Substitution effects in a minibinder designed against an archaeal phosphatase

The target is the probable D-glycero-D-manno-heptose-1,7-bisphosphate 7-phosphatase of Thermoplasma volcanium.

Target sequence: MKTLFIDRDGTINKDCPYCHNPSDLFIYPDAVDLLQRYQDDGFRIIIVTNQSGIGRGYFTESQFKEFSDFMNDKLKENGIVISAIYYCPHKPEDSCNCRKPETGLFSEVLEDYKVDIPSSIVVGDRNEIDGEFARRIKLPFRLLRH

Starting minibinder sequence: NEDEEVEEIMDYILENLKDSKDPEARRFYDNLLKIRYIFKYGTEVLRQIVRNRAKLWKEAIYGPGGRGRPRKPFSEEEYLKMRRGFFRYRQ

Backbone model:
């Protein structure tokens, strides 16, 4: 299945460093429009996100999941279905293999989903993170800035 | 060589999960068959992605440092528990 790999913070929702309360959520209207167009064109939508606030202790994995559930419910009100969220909880200094632009989160998706790799794309708001991630997995990259 | 080791690790996991009734194990087994195909016939970029991931599979099987034979008989429950420690959230 064609897959859209999309960043969360700064791409779908307004970037709010270490925010985890549902009241902090603002979803960009042009991100909703983009997600609807890709879904209508037969793409599965998978979020791939760096969440160092978990590793830094600013919020818990449970708080992250609650915020994610709330966001996915708001997207569903617009007819958008998020198939999965893959996230890296690590701090940059942890030198993990899953913090973008490292490719570990893409590998995790391949373990769980049959991806039509030649027809898939990456969307994000940062060339040096999301664009480099896309380059390392040889997928097209589309910049979405607000 | 590293590629032979990667193939051996995938084949070990496949052999030990082939008859599992656990839905997560069935899903991983089926996708690992495709990953093995990607490793054999895919681009060098995709092959390198699989090589990097195989280091984590090796640690899950052999423990930290990941060398030699498994230290005890394969336990599907322990393997899936270690694998579930990978950071994802599905709906």
């Amino acid at each position: 299945m064609k897959t859209l790999f999309i960043d969360r913070d700064g791409t779908i929702n307004k970037d709010c460093p270490y925010c985890h309360n549902p009241s902090d959520l603002f979803i960009y209207p042009d991100a909703v429009d983009l997600l609807q167009r890709y879904q209508d064109d037969g793409f599965r939508i998978i979020i791939v996100t760096n969440q160092s606030g978990i590793g830094r202790g600013y919020f818990t994995e449970s708080q992250f999941k609650e915020f994610s559930d709330f966001m996915n419910d708001k997207l569903k009100e617009n007819g958008i279905v998020i198939s999965a969220i893959y996230y890296c909880p690590h701090k940059p200094e942890d030198s993990c293999n899953c913090r973008k632009p490292e490719t570990g989160l893409f590998s995790e998706v391949l373990e769980d989903y049959k991806v039509d790799i030649p027809s898939s794309i990456v969307v994000g708001d940062r060339n040096e993170i999301d664009g480099e991630f896309a380059r390392r997995i040889k997928l097209p990259f589309r910049l979405l800035r607000h | 060589n590293e590629d032979e080791e990667v193939e051996e690790i995938m084949d070990y996991i496949l052999e030990n999960l082939k008859d599992s009734k656990d839905p997560e194990a069935r899903r991983f087994y089926d996708n690992l068959l495709k990953i093995r195909y990607i490793f054999k016939y895919g681009t060098e970029v995709l092959r390198q992605i699989v090589r990097n991931r195989a280091k984590l599979w090796k640690e899950a099987i052999y423990g930290p440092g990941g060398r030699g034979r498994p230290r005890k008989p394969f336990s599907e429950e322990e393997y899936l528990k270690m694998r579930r420690g990978f950071f994802r959230y599905r709906q």

All structures and effects on binding described here are computational predictions, not measurements.

1. Changing aspartate 30 to serine, in the binder's second helix, probably lowers predicted affinity. Asp30 forms a salt bridge with target Lys114, whereas serine offers that lysine only a hydrogen bond. Farther away, binder Tyr89 and Gln91 lose their backbone hydrogen bonds to target Ile85 and Ser83. Either the missing charge pair or the looser tail could be responsible, and the starting sequence remains the working design.

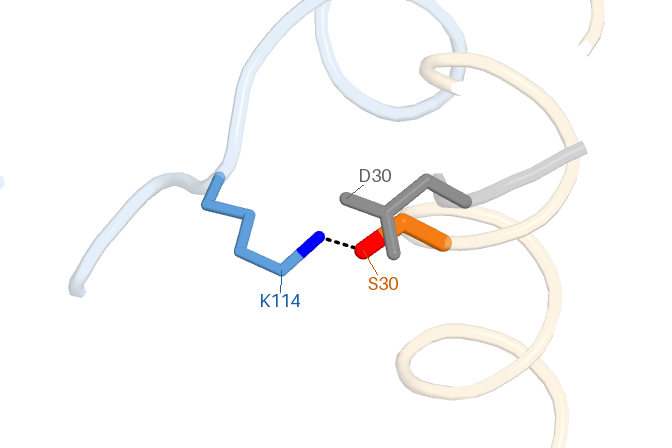
Aspartate 30 to serine beside target Lys114, with the old side chain in gray, the new one in orange and the target in blue. These views use one predicted model apiece and draw its polar contacts as dashes; the text follows the consensus of the predictions, so the two can differ.

2. Substitution of lysine 34 to tyrosine, one turn along the same helix, is predicted to improve binding. Both residues hydrogen-bond to the backbone of target Val115, but the tyrosine also rests against target Lys114. The benefit may come from this added surface, or from removing a positive charge near a target lysine. Tyr34 enters the working design.

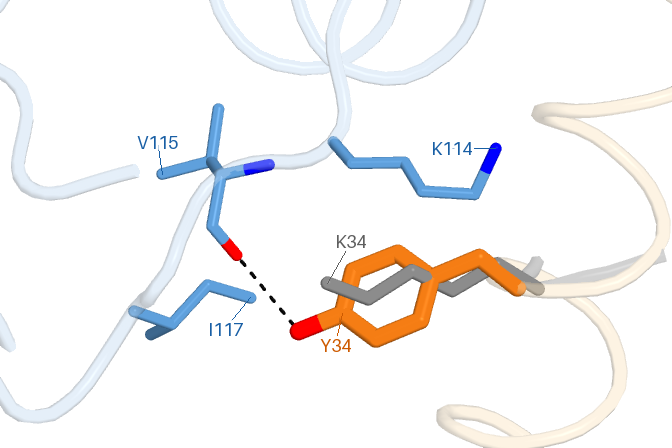
Lysine 34 to tyrosine, with target Lys114, Val115 and Ile117.

3. With isoleucine 49 to tyrosine, in the binder's third helix, predicted affinity is far lower. Ile49 sits against a hydrophobic patch formed by target Phe106 and Ile137. The tyrosine cannot be placed reliably, so there are no new contacts to interpret, although a large ring with a polar tip plausibly fits this patch poorly. Isoleucine is kept.

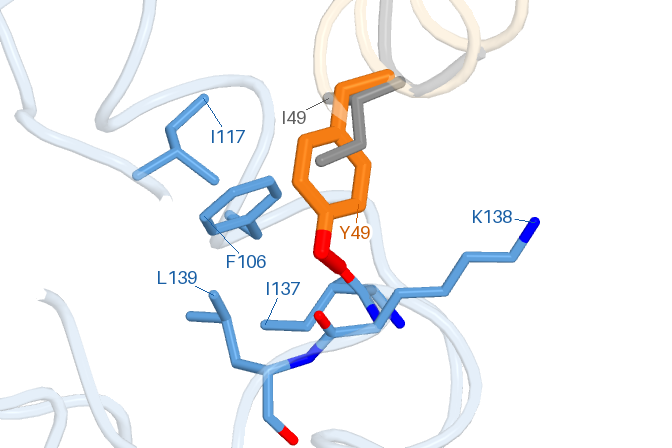
Isoleucine 49 to tyrosine near target Phe106 and Ile137, with the old binder overlaid on the new pose.

4. Changing leucine 56 to tyrosine, also in the third helix, leaves predicted affinity about the same. Neither side chain makes a lasting contact with the target, which probably explains the tolerance. Elsewhere, binder Asp30 and Asn31 rearrange their hydrogen bonds to target Lys114 without evident net effect. The working design retains Leu56.

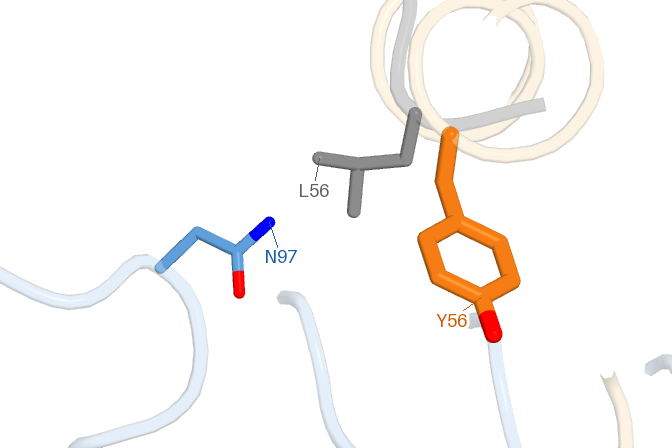
Leucine 56 to tyrosine, with target Asn97.

5. Substitution of isoleucine 35 to phenylalanine, in the second helix, is predicted to impair binding severely. The ring touches the same target residues as the isoleucine, Leu110 and Glu111. Nearby, however, binder Asn31 loses its hydrogen bonds to the backbone of target Asp112 and Lys114, along with its contact with Tyr113. The extra bulk may displace the helix enough to disturb this neighbor, and new contacts elsewhere do not make up the difference. Ile35 stays.

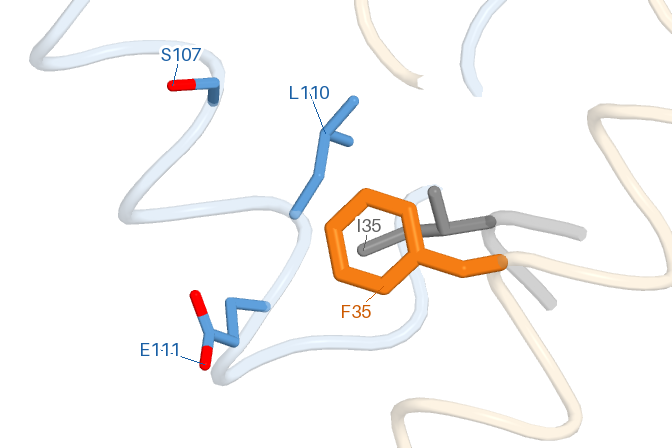
Isoleucine 35 to phenylalanine, with target Ser107, Leu110 and Glu111.

6. For arginine 53 to glutamine, in the third helix, predicted affinity is lower. Arg53 lies against target Ser107 and forms a salt bridge with Glu111. Glutamine preserves the Ser107 contact and hydrogen-bonds to target Glu108 and Glu111, but it carries no charge. This suggests that neutral hydrogen bonds do not fully replace an ion pair on this acidic face of the target helix. The substitution is set aside.

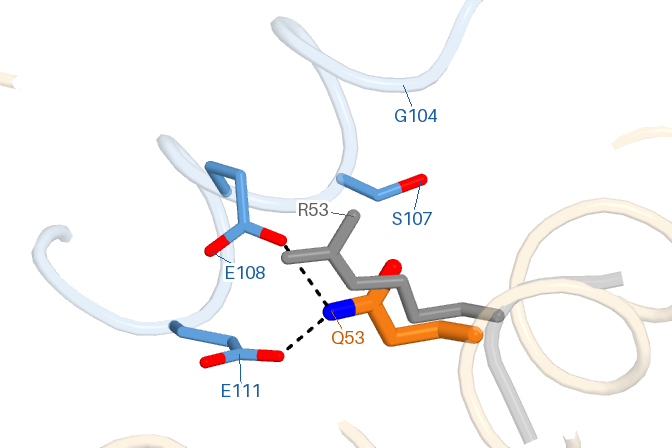
Arginine 53 to glutamine, with target Ser107, Glu108 and Glu111.

7. Changing arginine 90 to aspartate, in the binder's C-terminal tail, is predicted to improve binding. Arg90 leans on target Ala84 and Tyr113. Asp90 contacts target Ser83 and Tyr113, pairing backbone to backbone with the former and hydrogen-bonding to the latter. The preceding binder strand also changes register: Gly85 takes over from Phe87 as the backbone partner of target Tyr87, while binder Phe86 now meets target Tyr86 and binder Phe87 reaches target Phe64. The gain may owe as much to this realignment as to the aspartate's own contacts. Asp90 is carried forward.

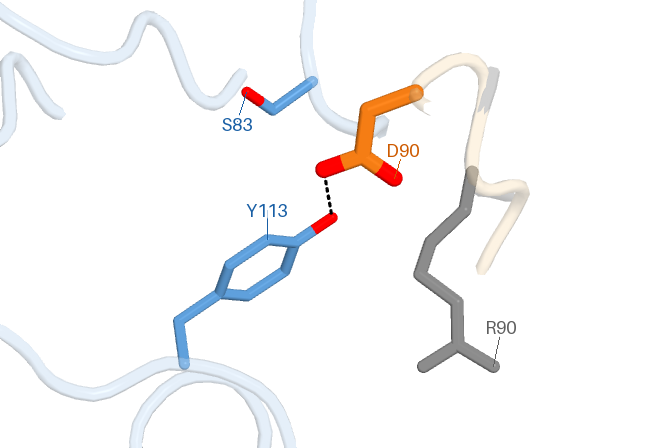
Arginine 90 to aspartate near target Ser83 and Tyr113, with the old binder overlaid on the new pose.

8. Substitution of isoleucine 35 to methionine gives lower predicted affinity. Methionine still lies against target Leu110 and Glu111, while binder Tyr34 shifts its packing from target Lys114 to Val115. These contacts do not clearly explain the loss. Taken with the phenylalanine in step 5, the result suggests that hydrophobicity is insufficient here and that isoleucine's compact, branched shape matters. The working design is unchanged.

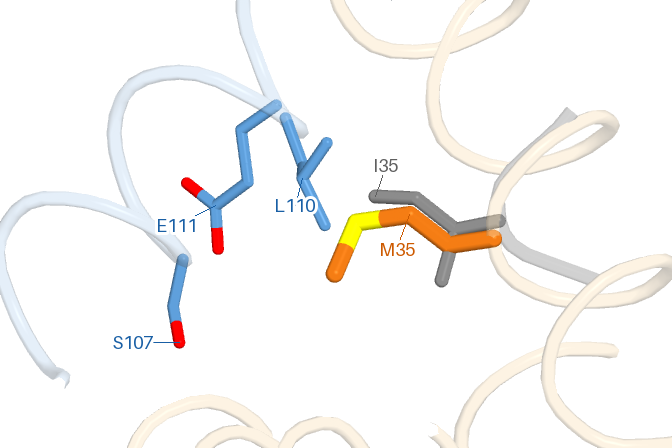
Isoleucine 35 to methionine, with target Ser107, Leu110 and Glu111.

9. Changing phenylalanine 87 to glutamine, in the binder's strand, is predicted to impair binding greatly. Phe87 nestles among target Phe64, Lys65, Ser68 and Tyr87, and its backbone pairs with target Ile85. The glutamine instead hydrogen-bonds to target Tyr86, Glu108 and Asp112. The binder's pose shifts, and its Gly85 loses the backbone pairing with target Tyr87. The phenyl ring therefore appears to anchor the strand in a way that a polar amide cannot, and it is retained.

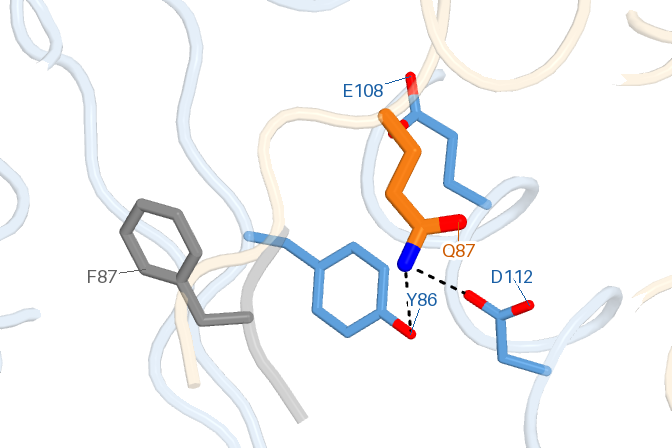
Phenylalanine 87 to glutamine near target Tyr86, Glu108 and Asp112, with the old binder overlaid on the new pose.

10. With glycine 85 to tyrosine, in the same strand, predicted affinity is essentially unchanged. The backbone hydrogen bond to target Tyr87 survives, and the new ring adds packing against target Tyr87, Pro89 and His90. Farther along, binder Phe87 loses contact with target Ser68, and binder Asp90 no longer pairs with the backbone of target Ser83. Gains at one end of the segment may offset losses at the other. Gly85 remains.

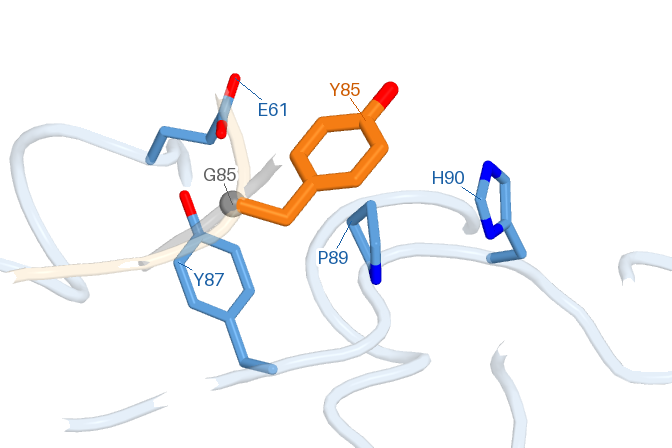
Glycine 85 to tyrosine, with target Glu61, Tyr87, Pro89 and His90.

11. Substitution of isoleucine 49 to phenylalanine makes predicted affinity much lower. The ring keeps the contacts with target Phe106 and Ile137 and extends to Thr103. In the binder's second helix, however, Ile35 parts from target Leu110, and Asn31 and Tyr34 lose interactions with target Lys114. Since phenylalanine and tyrosine both fare badly, ring bulk is a likelier cause than the tyrosine hydroxyl, perhaps because it props the helices away from the target. Ile49 is kept.

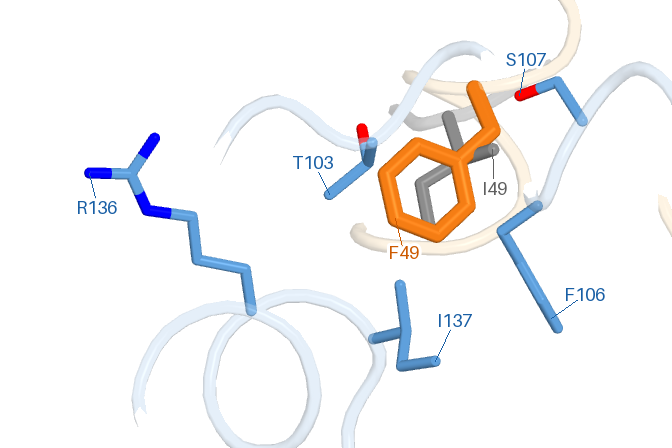
Isoleucine 49 to phenylalanine, with target Thr103, Phe106 and Ile137.

12. Changing arginine 88 to isoleucine, in the strand, has little effect on predicted binding. Arg88 forms a salt bridge with target Asp112 and touches Tyr113, whereas isoleucine simply rests against Asp112. This ion pair seems dispensable, possibly because isoleucine suits a strand conformation or because contacts gained elsewhere compensate. With no clear advantage to the substitution, Arg88 stays in the working design.

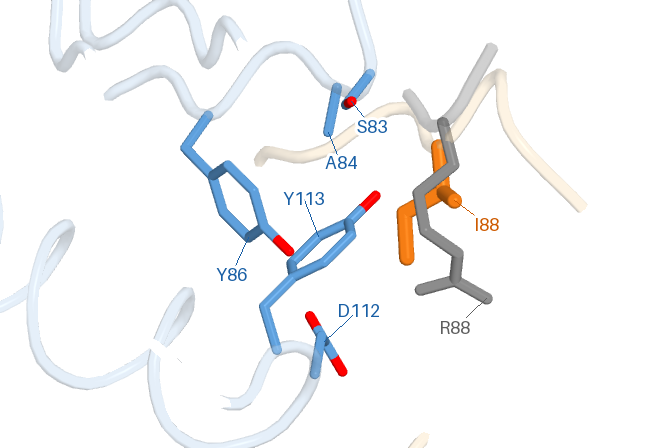
Arginine 88 to isoleucine, with target Tyr86, Asp112 and Tyr113.

13. For arginine 84 to serine, in the loop leading into the binder's strand, predicted affinity is higher. Arg84 only grazes target Glu108. Serine hydrogen-bonds to that glutamate through both its backbone and its side chain, and it also contacts target Cys98. A small polar residue probably lets the loop settle closer to the target. Ser84 is carried forward, even though binder Tyr34 no longer rests against target Lys114.

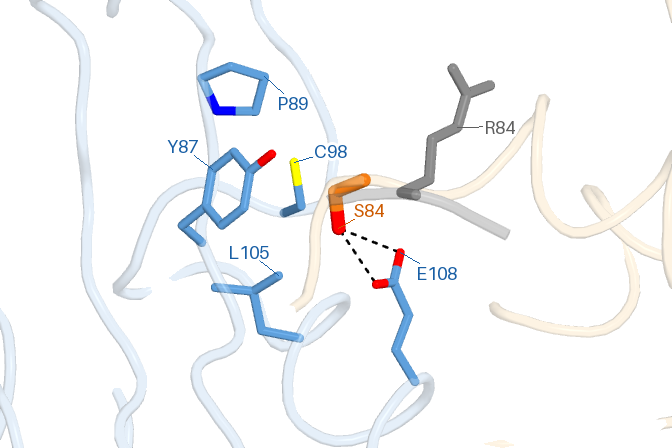
Arginine 84 to serine, with target Cys98, Leu105 and Glu108.

14. Substitution of tryptophan 57 to arginine, in the third helix, is predicted to impair binding sharply. Trp57 donates a hydrogen bond to target Glu111, and arginine replaces it with a salt bridge. Meanwhile, binder Arg53 loses its packing against target Glu108, as does binder Asn31 against target Asp112. The rigid indole may help organize the surrounding side chains, and another positive charge beside Arg53 may be unfavorable despite the acidic partner. Trp57 is retained.

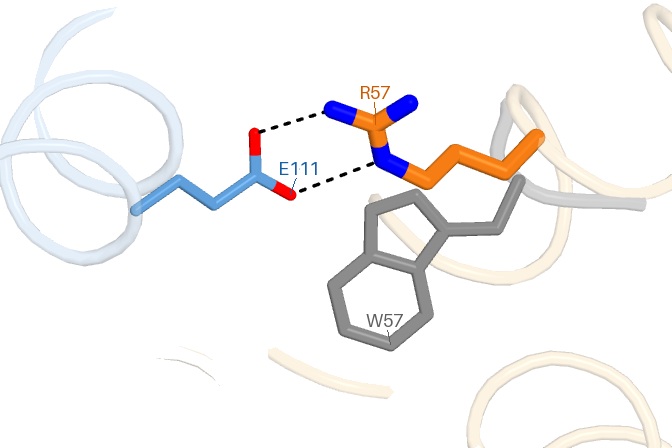
Tryptophan 57 to arginine, with target Glu111.

15. Changing arginine 53 to lysine leaves predicted affinity at a similar level. In the current working design, Arg53 forms salt bridges with target Glu108 and Glu111. Lysine gives up the former but keeps the latter, together with the contact to target Ser107. Set against the glutamine in step 6, this suggests that the important feature is a positive charge within reach of Glu111. The working design keeps arginine.

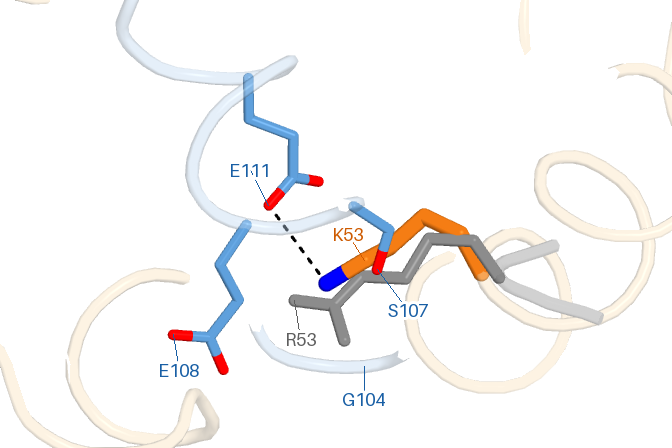
Arginine 53 to lysine, with target Ser107, Glu108 and Glu111.

16. With arginine 53 to tyrosine, predicted affinity is far lower. Tyrosine lies against target Ser107 and Leu110 and hydrogen-bonds to the Ser107 backbone, but the salt bridges to the target glutamates disappear. Binder Arg27 and Asn31 also lose interactions with target Asp112. Removing the charge while introducing a rigid ring may explain why the penalty is so large. The substitution is not adopted.

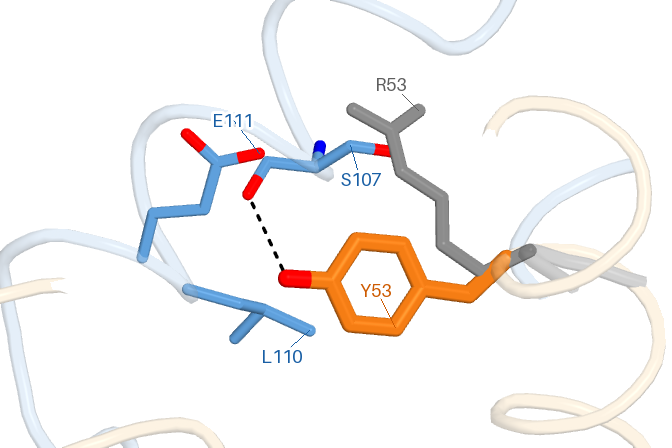
Arginine 53 to tyrosine near target Ser107, Leu110 and Glu111, with the old binder overlaid on the new pose.

17. Substitution of tyrosine 89 to phenylalanine, just beyond the binder's strand, makes no appreciable difference to predicted binding. Removing the hydroxyl eliminates the hydrogen bonds to target Asp69. The ring still lies against target Asn72, Ile82 and Ile85, and the backbone still pairs with target Ser83. Ring packing and backbone pairing thus seem to matter more than the hydroxyl. Tyr89 remains.

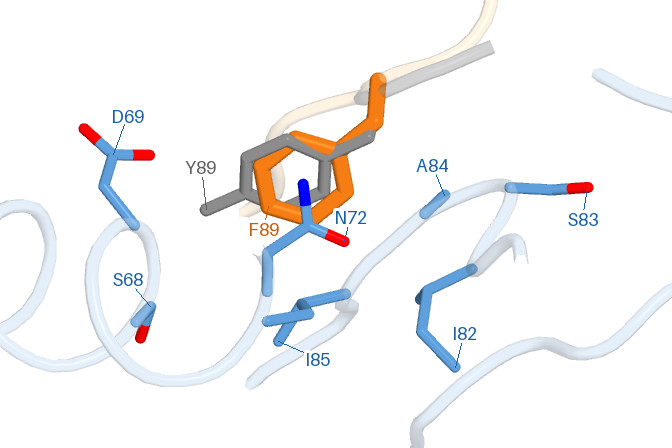
Tyrosine 89 to phenylalanine, with target Asp69, Asn72, Ile82, Ser83 and Ile85.

The best design in the series is the one from step 13, which combines lysine 34 to tyrosine, arginine 90 to aspartate and arginine 84 to serine. Its predicted affinity is far higher than that of the starting design, and its interface is modelled with confidence.

Final minibinder sequence: NEDEEVEEIMDYILENLKDSKDPEARRFYDNLLYIRYIFKYGTEVLRQIVRNRAKLWKEAIYGPGGRGRPRKPFSEEEYLKMRSGFFRYDQ

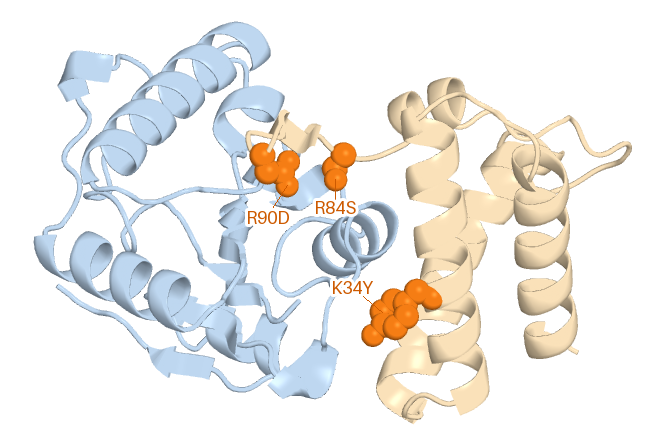
The final complex, with the target in pale blue, the binder in pale orange and the side chains that differ from the start as orange spheres.

The predictions favor a binder that holds this target with two helices and a paired strand. On the helices, they favor compact, branched hydrophobic side chains: Ile35 against target Leu110 and Glu111, and Ile49 against target Phe106 and Ile137. Target Glu111 is best met by arginine or lysine at binder position 53, together with tryptophan at 57. Near target Lys114, tyrosine is preferred to lysine at binder position 34, and aspartate probably to serine at 30.

Along the strand and its flanking loops, the predictions favor backbone pairing with target Ser83, Ile85 and Tyr87. On the binder, this is supported by phenylalanine at 87, a small hydrogen-bonding serine at 84 and aspartate at 90. Either tyrosine or phenylalanine serves at 89, and positions 56, 85 and 88 each tolerate the one alternative tried. The changes to avoid, as modelled, are aromatic rings at 35, 49 or 53, methionine at 35, loss of the positive charge at 53, arginine at 57 and a polar residue such as glutamine at 87.